# Mutating a nanobody against a phage recombinase

The target is a RecA/RadA family phage recombinase from Vibrio, possibly a single domain of it.

Target sequence: MKNIAEGQSLTLVATADVTQGKGFMYGKLFVVPSVSVKAGKSFTAEIKGAYVLDAADIKEGITPAYDGSAAYVIAAEGVLTTTASGNTKVGYFVKHFGEDVLLLTGA

Starting nanobody, numbered sequentially along the chain: QVQLVESGGGLVQPGGRLRLSCAASGFTDDIAYVQWYRQSPGTERELVAAIFWFLGRTDYGDSVKGRFTISRDNAKTTVYLEMNSLKPEDTATYYCSAIDSSGPYWGRGTQVTVSS

In silico complex, binder last:
Amino acid sequence: MKNIAEGQSLTLVATADVTQGKGFMYGKLFVVPSVSVKAGKSFTAEIKGAYVLDAADIKEGITPAYDGSAAYVIAAEGVLTTTASGNTKVGYFVKHFGEDVLLLTGA
Amino acid sequence: QVQLVESGGGLVQPGGRLRLSCAASGFTDDIAYVQWYRQSPGTERELVAAIFWFLGRTDYGDSVKGRFTISRDNAKTTVYLEMNSLKPEDTATYYCSAIDSSGPYWGRGTQVTVSS
Repeated sequence: MKNIAEGQSLTLVATADVTQGKGFMYGKLFVVPSVSVKAGKSFTAEIKGAYVLDAADIKEGITPAYDGSAAYVIAAEGVLTTTASGNTKVGYFVKHFGEDVLLLTGA
Repeated sequence: QVQLVESGGGLVQPGGRLRLSCAASGFTDDIAYVQWYRQSPGTERELVAAIFWFLGRTDYGDSVKGRFTISRDNAKTTVYLEMNSLKPEDTATYYCSAIDSSGPYWGRGTQVTVSS
């Protein structure tokens, strides 16, 4: 996913390799790395913001309406879904001037 | 209870100006995103302006760019849409929508009519 509005970030130490723009669960936080680093290195972890999504960011077979509906992450996969049960709420799916956007607001 | 209330609509001549307000109440979290959209009868809803709260990035639809400005007050309770150089094509019901960590919220709308 690609950042289009900055919000809030932390500096964290990667416990596994991280890829820029690929969201994942860092403990109980859903974070979006601003850079790619190897395990053991520090990285900037975005915890709030706005992000243009692509197909790889969303669970296969899921089509969000992008109408302000809640976005959840499947912790094991780091991908977004519309299903609340068993998943962590991370924000909202919005349409921003034709772009499919995650509004990352946190829990 | 979270509410959004639009005001400031009315009848104005072409070339005129109006300032719409979207008063927010009952929010316990910081607002993350606000948009203004408009709709005329028989047409689809059009997104005209949006603001991302943290950095204040604003974006506008092509039909209103350069004429409309979205902003917020320092108390973070009201979002504005300043409309200049109004045209008959701007005639619509204008709605605000706000999103915080609790969910999306929307207002009831305010009518803007641009007519000579």

All structures and outcomes here are computed predictions, with no experimental confirmation.

## Trial 1: Tyr33Thr and Ile99His

The predicted effect of Tyr33Thr and Ile99His on target engagement was a large drop from the starting design, our initial template. In CDR1, Tyr33 had packed against the target's Val94, His96 and Leu103 and hydrogen-bonded to His96. In CDR3, Ile99 had rested on target Tyr92 and Leu103. The variant could not be placed reliably. Shortening one side chain and making the other polar probably undermined this largely hydrophobic contact.

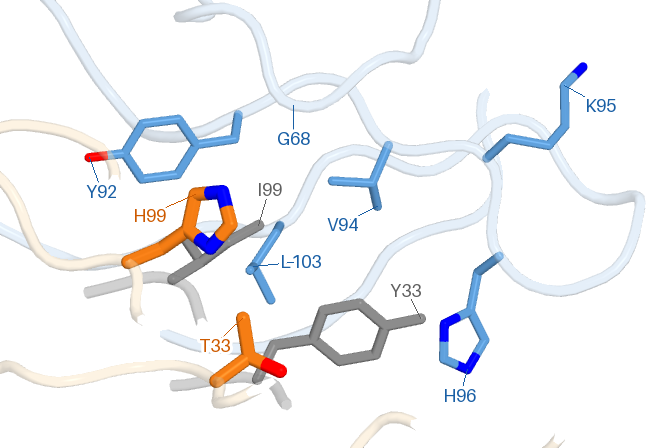
Tyr33Thr and Ile99His near target Tyr92, Val94, His96 and Leu103, with old side chains gray, new ones orange and target residues blue. Each close-up shows one of several predicted models, with close polar atoms joined by dashes; the text follows the consensus of the predictions, so the two can differ.

## Trial 2: Gln35Tyr and Asp100Leu

Against the template, the Gln35Tyr and Asp100Leu variant roughly tied on predicted affinity and was not kept. CDR1's Gln35 had only brushed target Lys95, whereas tyrosine packed on Val94 and His96 and hydrogen-bonded to His96. Position 100, in CDR3, lost its backbone hydrogen bond to target Tyr92. Meanwhile, binder Tyr33 exchanged its His96 contacts for hydrogen bonds to the target's backbone, so gains and losses may have canceled.

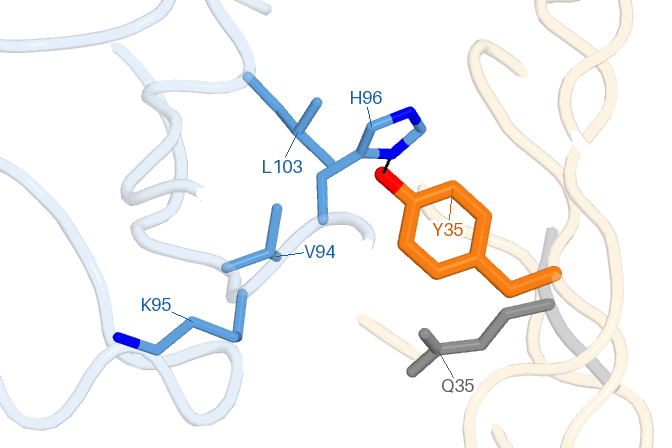
Gln35Tyr beside target Val94, Lys95, His96 and Leu103.

## Trial 3: Asp100Thr

Think of Asp100Thr as an upgrade to predicted binding: it became the new template. Threonine only grazed target Tyr92, giving up aspartate's backbone hydrogen bond, so its own contacts don't explain the gain. Elsewhere some contacts faded, while binder Phe52, Arg57 and Ile99 picked up target Leu103, Ala5 and Val94, respectively. The benefit may have come indirectly, through the shape of CDR3.

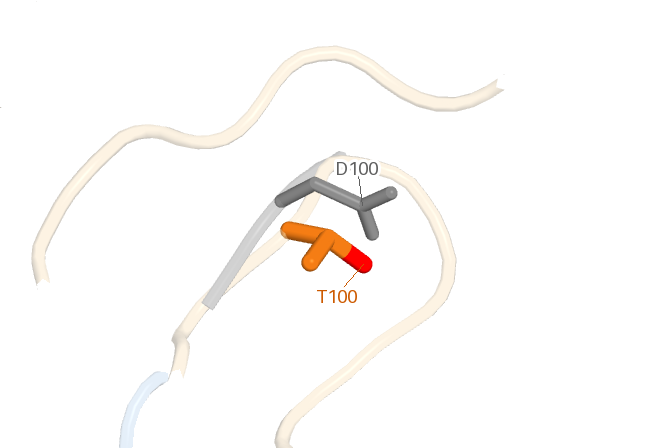
Asp100Thr, with the old binder laid onto the new pose and no target residue close enough to draw.

## Trial 4: Ile99Val and Ser101Pro

Ile99Val with Ser101Pro yielded a binder predicted to grip more firmly than the template, and both were carried forward. The smaller valine still packed against target Gly68 and Tyr92 but no longer reached Val94. Proline, like serine, merely skimmed target Lys89 and Tyr92. With no added contacts to explain the result, a stiffer or better-seated CDR3 is one possibility.

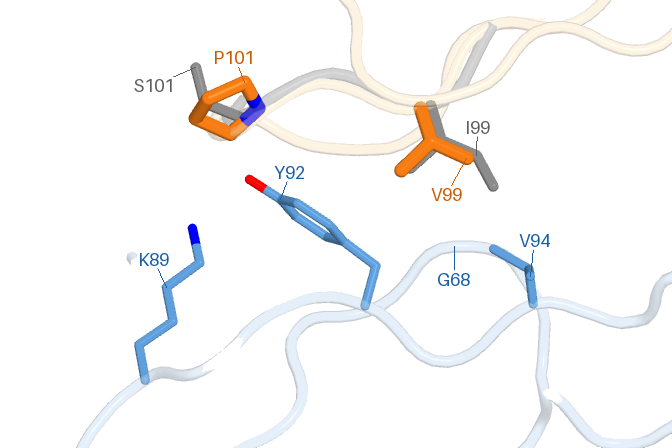
Ile99Val and Ser101Pro near target Gly68, Lys89, Tyr92 and Val94.

## Trial 5: Phe52Leu and Asp59His

Basically, Phe52Leu and Asp59His pushed predicted binding sharply downward, and the template stayed. Both sit in CDR2. Phe52 had bridged the target's Ala5, Ala50, His96 and Leu103, while Asp59 had hydrogen-bonded to His96 and packed against it and Phe97. No dependable pose emerged. The pair removed a broad ring and a carboxylate from around the same histidine, and either loss could have mattered.

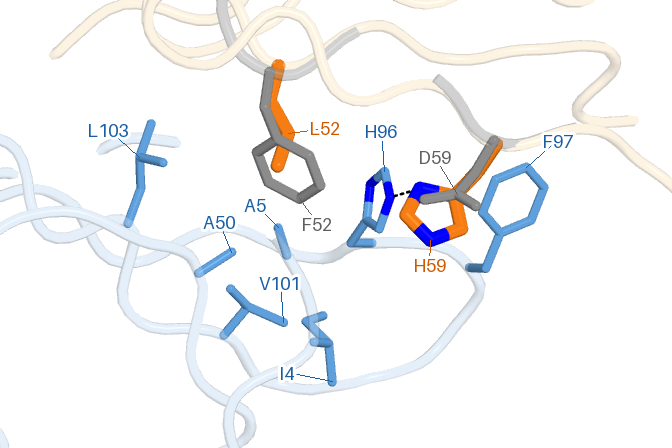
Phe52Leu and Asp59His near target Ala5, Ala50, His96, Phe97 and Leu103.

## Trial 6: Ile31Phe, Ala32Ile, Leu55Asn and Arg57Leu

For Ile31Phe, Ala32Ile, Leu55Asn and Arg57Leu, the predicted binding verdict was favorable, and all four entered the template. In CDR1, position 31 made no consistent contact before or after, but Ile32 extended alanine's contact with target Tyr92 to Leu103 and Thr105.

In CDR2, Asn55 traded leucine's packing on target Gly49 and Ala50 for a hydrogen bond to the Glu6 backbone. Leu57 stayed against target Ala5 but lost arginine's bond to the Ile4 backbone. Fuller hydrophobic packing and a well-placed amide could both have helped, though this trial could not separate them.

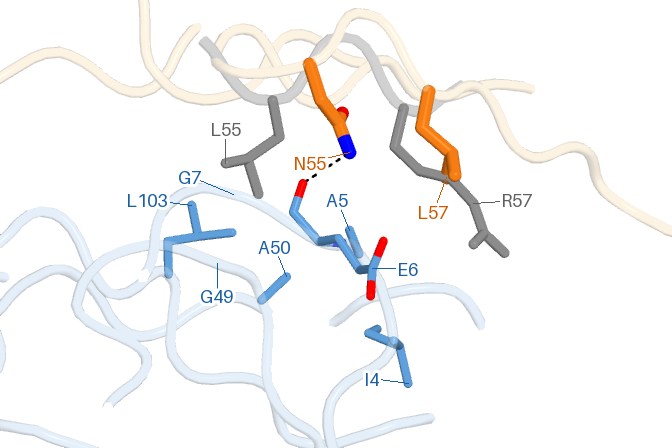
Leu55Asn and Arg57Leu near target Ile4, Ala5, Glu6, Gly49 and Ala50.

## Trial 7: Ile32Ala, Val99Ile, Thr100Asp and Pro101Ser

With Ile32Ala, Val99Ile, Thr100Asp and Pro101Ser, modelled target engagement fell far below the template's. All four restored starting residues. Ala32 kept target Tyr92 but lost Leu103 and Thr105. Positions 99 and 100 held similar contacts, and Ser101 gained a backbone hydrogen bond to Tyr92. The thinner packing at 32 was the most visible cost, though CDR3 may have contributed.

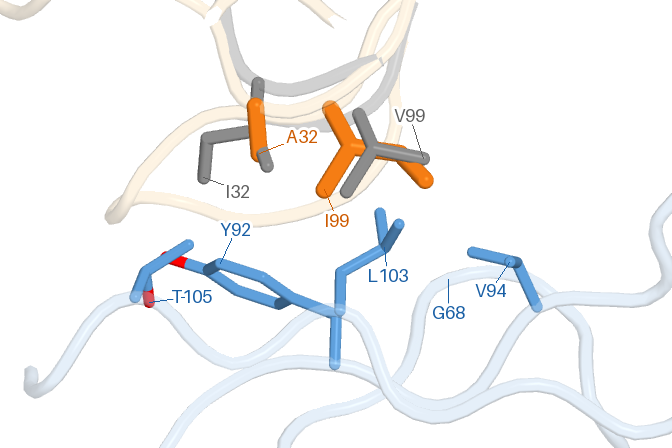
Val99Ile and Ile32Ala near target Gly68, Tyr92, Val94, Leu103 and Thr105.

## Trial 8: Phe52Leu

On its own, Phe52Leu lost heavily to the template on predicted affinity. Leucine only grazed the target's Ala5, Ala50 and Leu103 and missed His96, all of which phenylalanine had packed against. Binder Ile32 and Phe54 also slipped off target Leu103 and Ala5, respectively. Being hydrophobic was apparently not enough: this spot seemed to need the ring's reach and flat face.

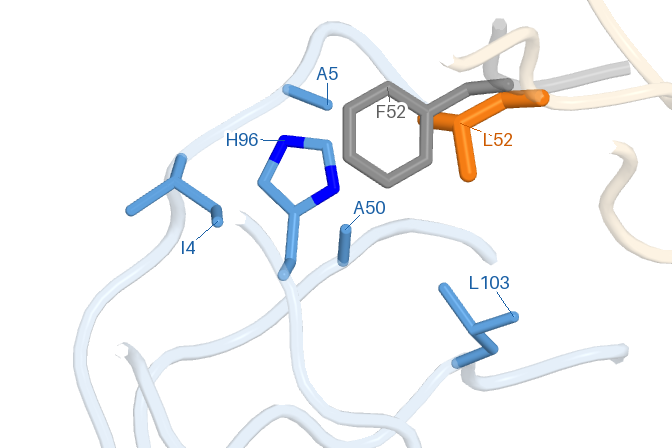
Phe52Leu among target Ile4, Ala5, Ala50, His96 and Leu103.

## Trial 9: Ile32Leu, Val99Ile, Thr100Gly and Pro101Ser

Ile32Leu, Val99Ile, Thr100Gly and Pro101Ser amounted to a downgrade in predicted binding. Leu32 retained target Tyr92 and Thr105 but lost Leu103, while Ile99 shifted from Gly68 to Leu103 and stayed on Tyr92. Gly100 remained peripheral, and Ser101 formed a backbone hydrogen bond to Tyr92. Poorer fit at 32 or a floppier CDR3 could explain the decline.

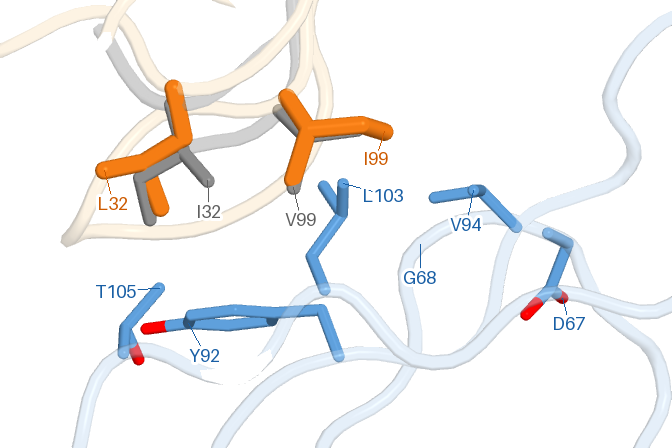
Val99Ile and Ile32Leu near target Gly68, Tyr92, Val94, Leu103 and Thr105.

## Trial 10: Phe54Gly and Thr100Asp

Phe54Gly with Thr100Asp gave a binder expected to hold the target far less firmly than the template. CDR2's Phe54 had lain across target Ala5, Glu6, Gly7, Gly49 and Ala50, and glycine made no lasting contact. Asp100 touched the target only lightly, and binder Asn55 lost its Glu6 bond. Small target residues leave a surface that a ring can cover, so removing it probably hurt, although it was not tested alone.

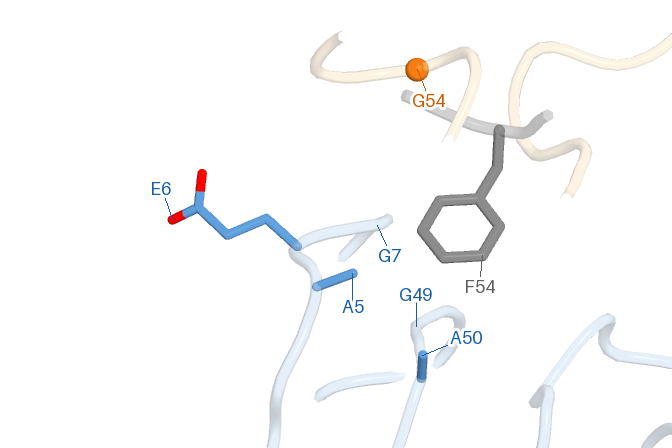
Phe54Gly beside target Ala5, Glu6, Gly7, Gly49 and Ala50.

## Trial 11: Ala50Val

The binder mutation Ala50Val sent predicted binding steeply downward. This CDR2 alanine had only lightly touched target His96 and Phe97, yet with valine the complex had no trustworthy pose. A light contact need not mean spare room: the branched side chain may have crowded those rings or nearby binder residues.

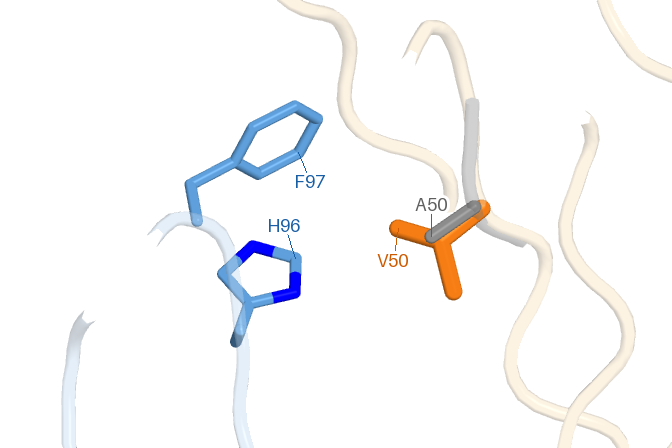
Binder Ala50Val next to target His96 and Phe97.

## Trial 12: Ile32Thr and Ala50Leu

Looking at binder mutations Ile32Thr and Ala50Leu, the computed verdict was strongly unfavorable. Again, no convincing pose was found. Threonine put a smaller, polar group where Ile32 had packed on target Tyr92, Leu103 and Thr105. Leucine added bulk beside target His96 and Phe97, consistent with the crowding suspected for valine, though either mutation could be responsible.

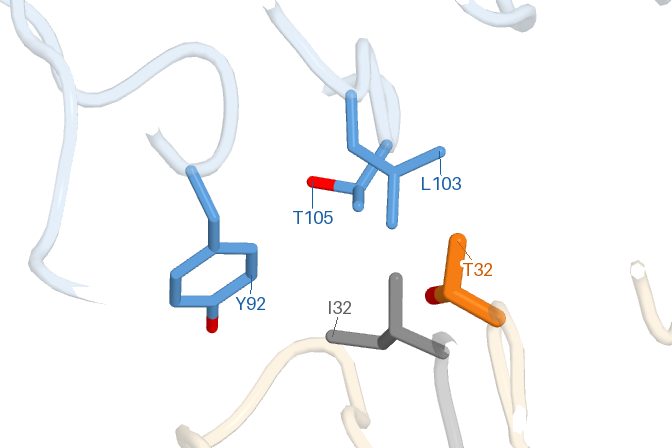
Ile32Thr near target Tyr92, Leu103 and Thr105.

## Trial 13: Pro101Val

Pro101Val left predicted target engagement comparable to the template's, and proline stayed. Proline had skimmed target Lys89 and Tyr92, while valine made a backbone hydrogen bond to Tyr92. That bond brought no clear advantage, and the tie suggested that proline's rigid ring was not essential here.

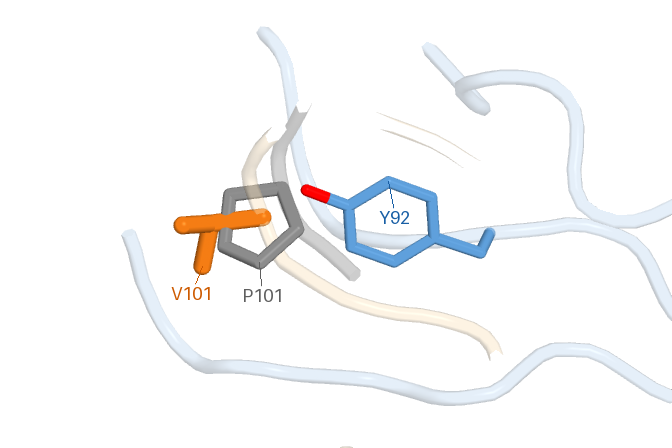
Pro101Val beside target Tyr92.

## Trial 14: Phe52Tyr, Asp59Ile, Thr100Lys and Pro101Ser

The variant with Phe52Tyr, Asp59Ile, Thr100Lys and Pro101Ser trailed the template by a wide margin on predicted affinity and could not be positioned with confidence. Tyrosine added a hydroxyl to a ring nestled among mostly nonpolar target residues, and isoleucine could not reproduce Asp59's hydrogen bond to target His96. These seem likelier causes than the peripheral CDR3 mutations, but none was isolated.

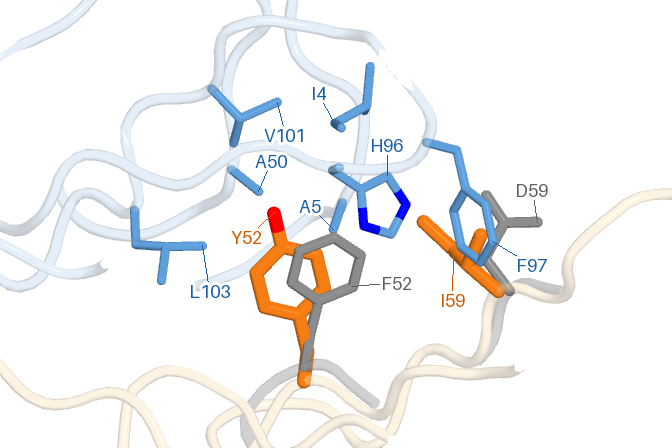
Phe52Tyr and Asp59Ile, laid onto the template's pose, near target Ala5, Ala50, His96, Phe97 and Leu103.

## Trial 15: Asn55Ala

Think of Asn55Ala as a major downgrade to modelled binding. Asparagine had hydrogen-bonded to the backbone of target Glu6, which alanine barely reached. Neighboring binder Phe54 also lost its packing on target Ala5 and Gly49. The amide probably fastened CDR2 to this target strand and helped keep the ring seated.

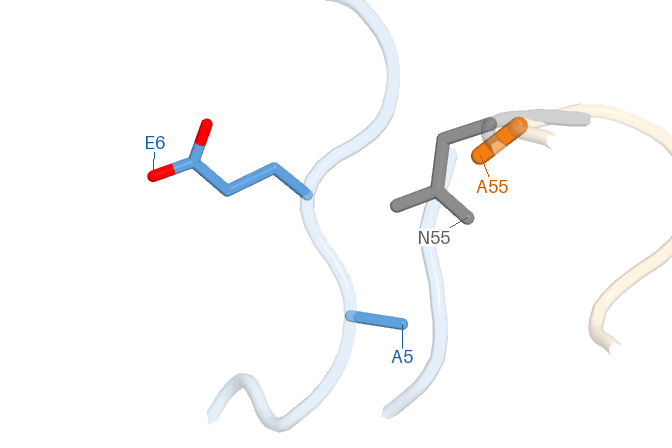
Asn55Ala beside target Ala5 and Glu6.

## Trial 16: Tyr33Phe and Asp59Glu

Tyr33Phe and Asp59Glu yielded a binder with a much weaker predicted grip than the template and no reliable pose. Both original residues had hydrogen-bonded to target His96. Phenylalanine lacks tyrosine's hydroxyl, and glutamate carries its carboxylate one carbon farther out. Both swaps are conservative, so the histidine may need precisely placed partners.

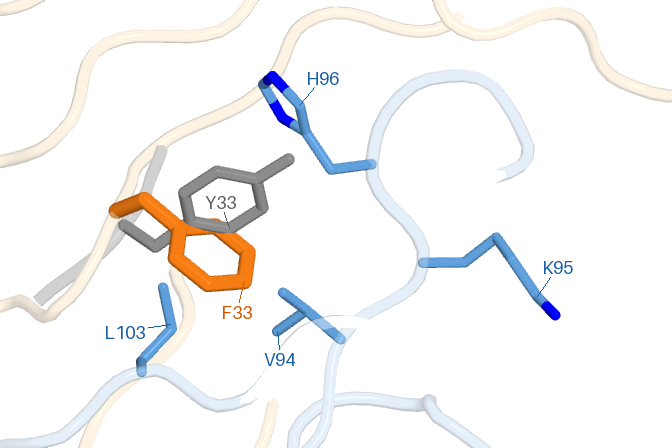
Tyr33Phe, laid onto the template's pose, near target Val94, Lys95, His96 and Leu103.

## Trial 17: Tyr33Arg

Basically, Tyr33Arg drove predicted binding a long way down. Arginine still touched target Val94 and hydrogen-bonded to His96, and it added a bond to the Lys95 backbone. However, tyrosine's packing against His96 and Leu103 disappeared. Hydrogen bonds from a flexible, charged side chain apparently could not replace the aromatic ring.

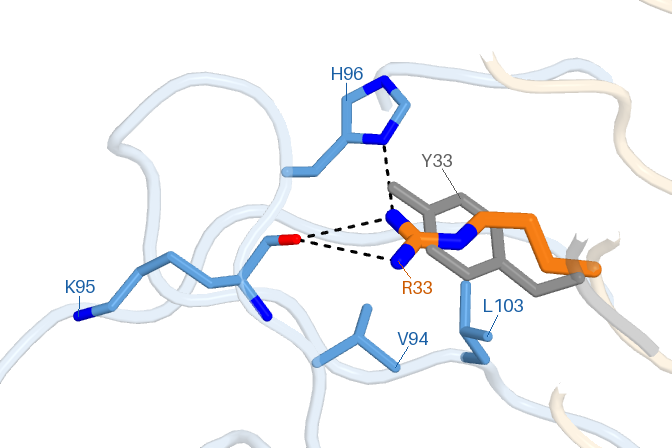
Tyr33Arg among target Val94, Lys95, His96 and Leu103.

## Trial 18: Phe52Ile

For Phe52Ile, the predicted binding verdict was unfavorable, though less severely than for leucine. Isoleucine stayed packed on target Leu103 but lost Ala5, Ala50 and His96, and binder Ile32 and Phe54 also shed contacts. Its firmer hold on Leu103 may have softened the loss, but neither aliphatic residue spanned the site as phenylalanine had.

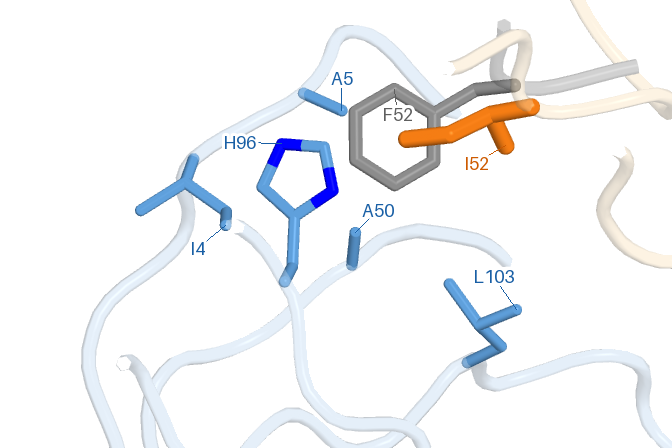
Phe52Ile among target Ile4, Ala5, Ala50, His96 and Leu103.

## The best design and what this target wants

The best design was the template from trial 6, carrying Ile31Phe, Ala32Ile, Leu55Asn, Arg57Leu, Ile99Val, Asp100Thr and Ser101Pro. It had a confidently modelled interface and was predicted to bind far better than the start.

Final sequence: QVQLVESGGGLVQPGGRLRLSCAASGFTDDFIYVQWYRQSPGTERELVAAIFWFNGLTDYGDSVKGRFTISRDNAKTTVYLEMNSLKPEDTATYYCSAVTPSGPYWGRGTQVTVSS

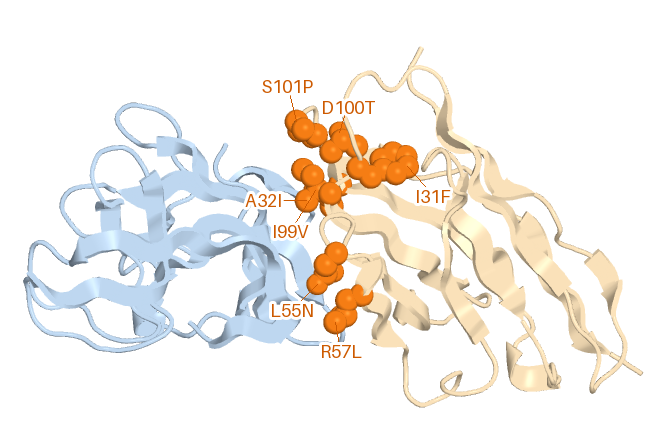
The final complex, with the target pale blue, the binder pale orange and side chains that differ from the start as orange spheres.

The predictions favored aromatic rings against the target's strands: binder Tyr33 on Val94, His96 and Leu103, Phe52 bridging Ala5 and Ala50 to His96 and Leu103, and, on less direct evidence, Phe54 over the glycine- and alanine-rich patch. The best design covered target Tyr92 with the branched hydrophobic residues Ile32 and Val99, while Leu57 met target Ala5 and framework Leu47 met His96 and Phe97.

The favored polar contacts were specific. Binder Tyr33 and Asp59 hydrogen-bonded to target His96, Asn55 to the Glu6 backbone and Gln35 to the Lys95 backbone. At the edge, threonine was preferred to aspartate at binder position 100, and either proline or valine suited 101.

The predictions argued against enlarging binder Ala50, replacing the rings at 33 or 52, or removing Asn55's amide. Combinations that shrank Ile32 or altered Asp59 also fared poorly. Above all, they favored keeping the aromatic packing intact over trading it for extra hydrogen bonds.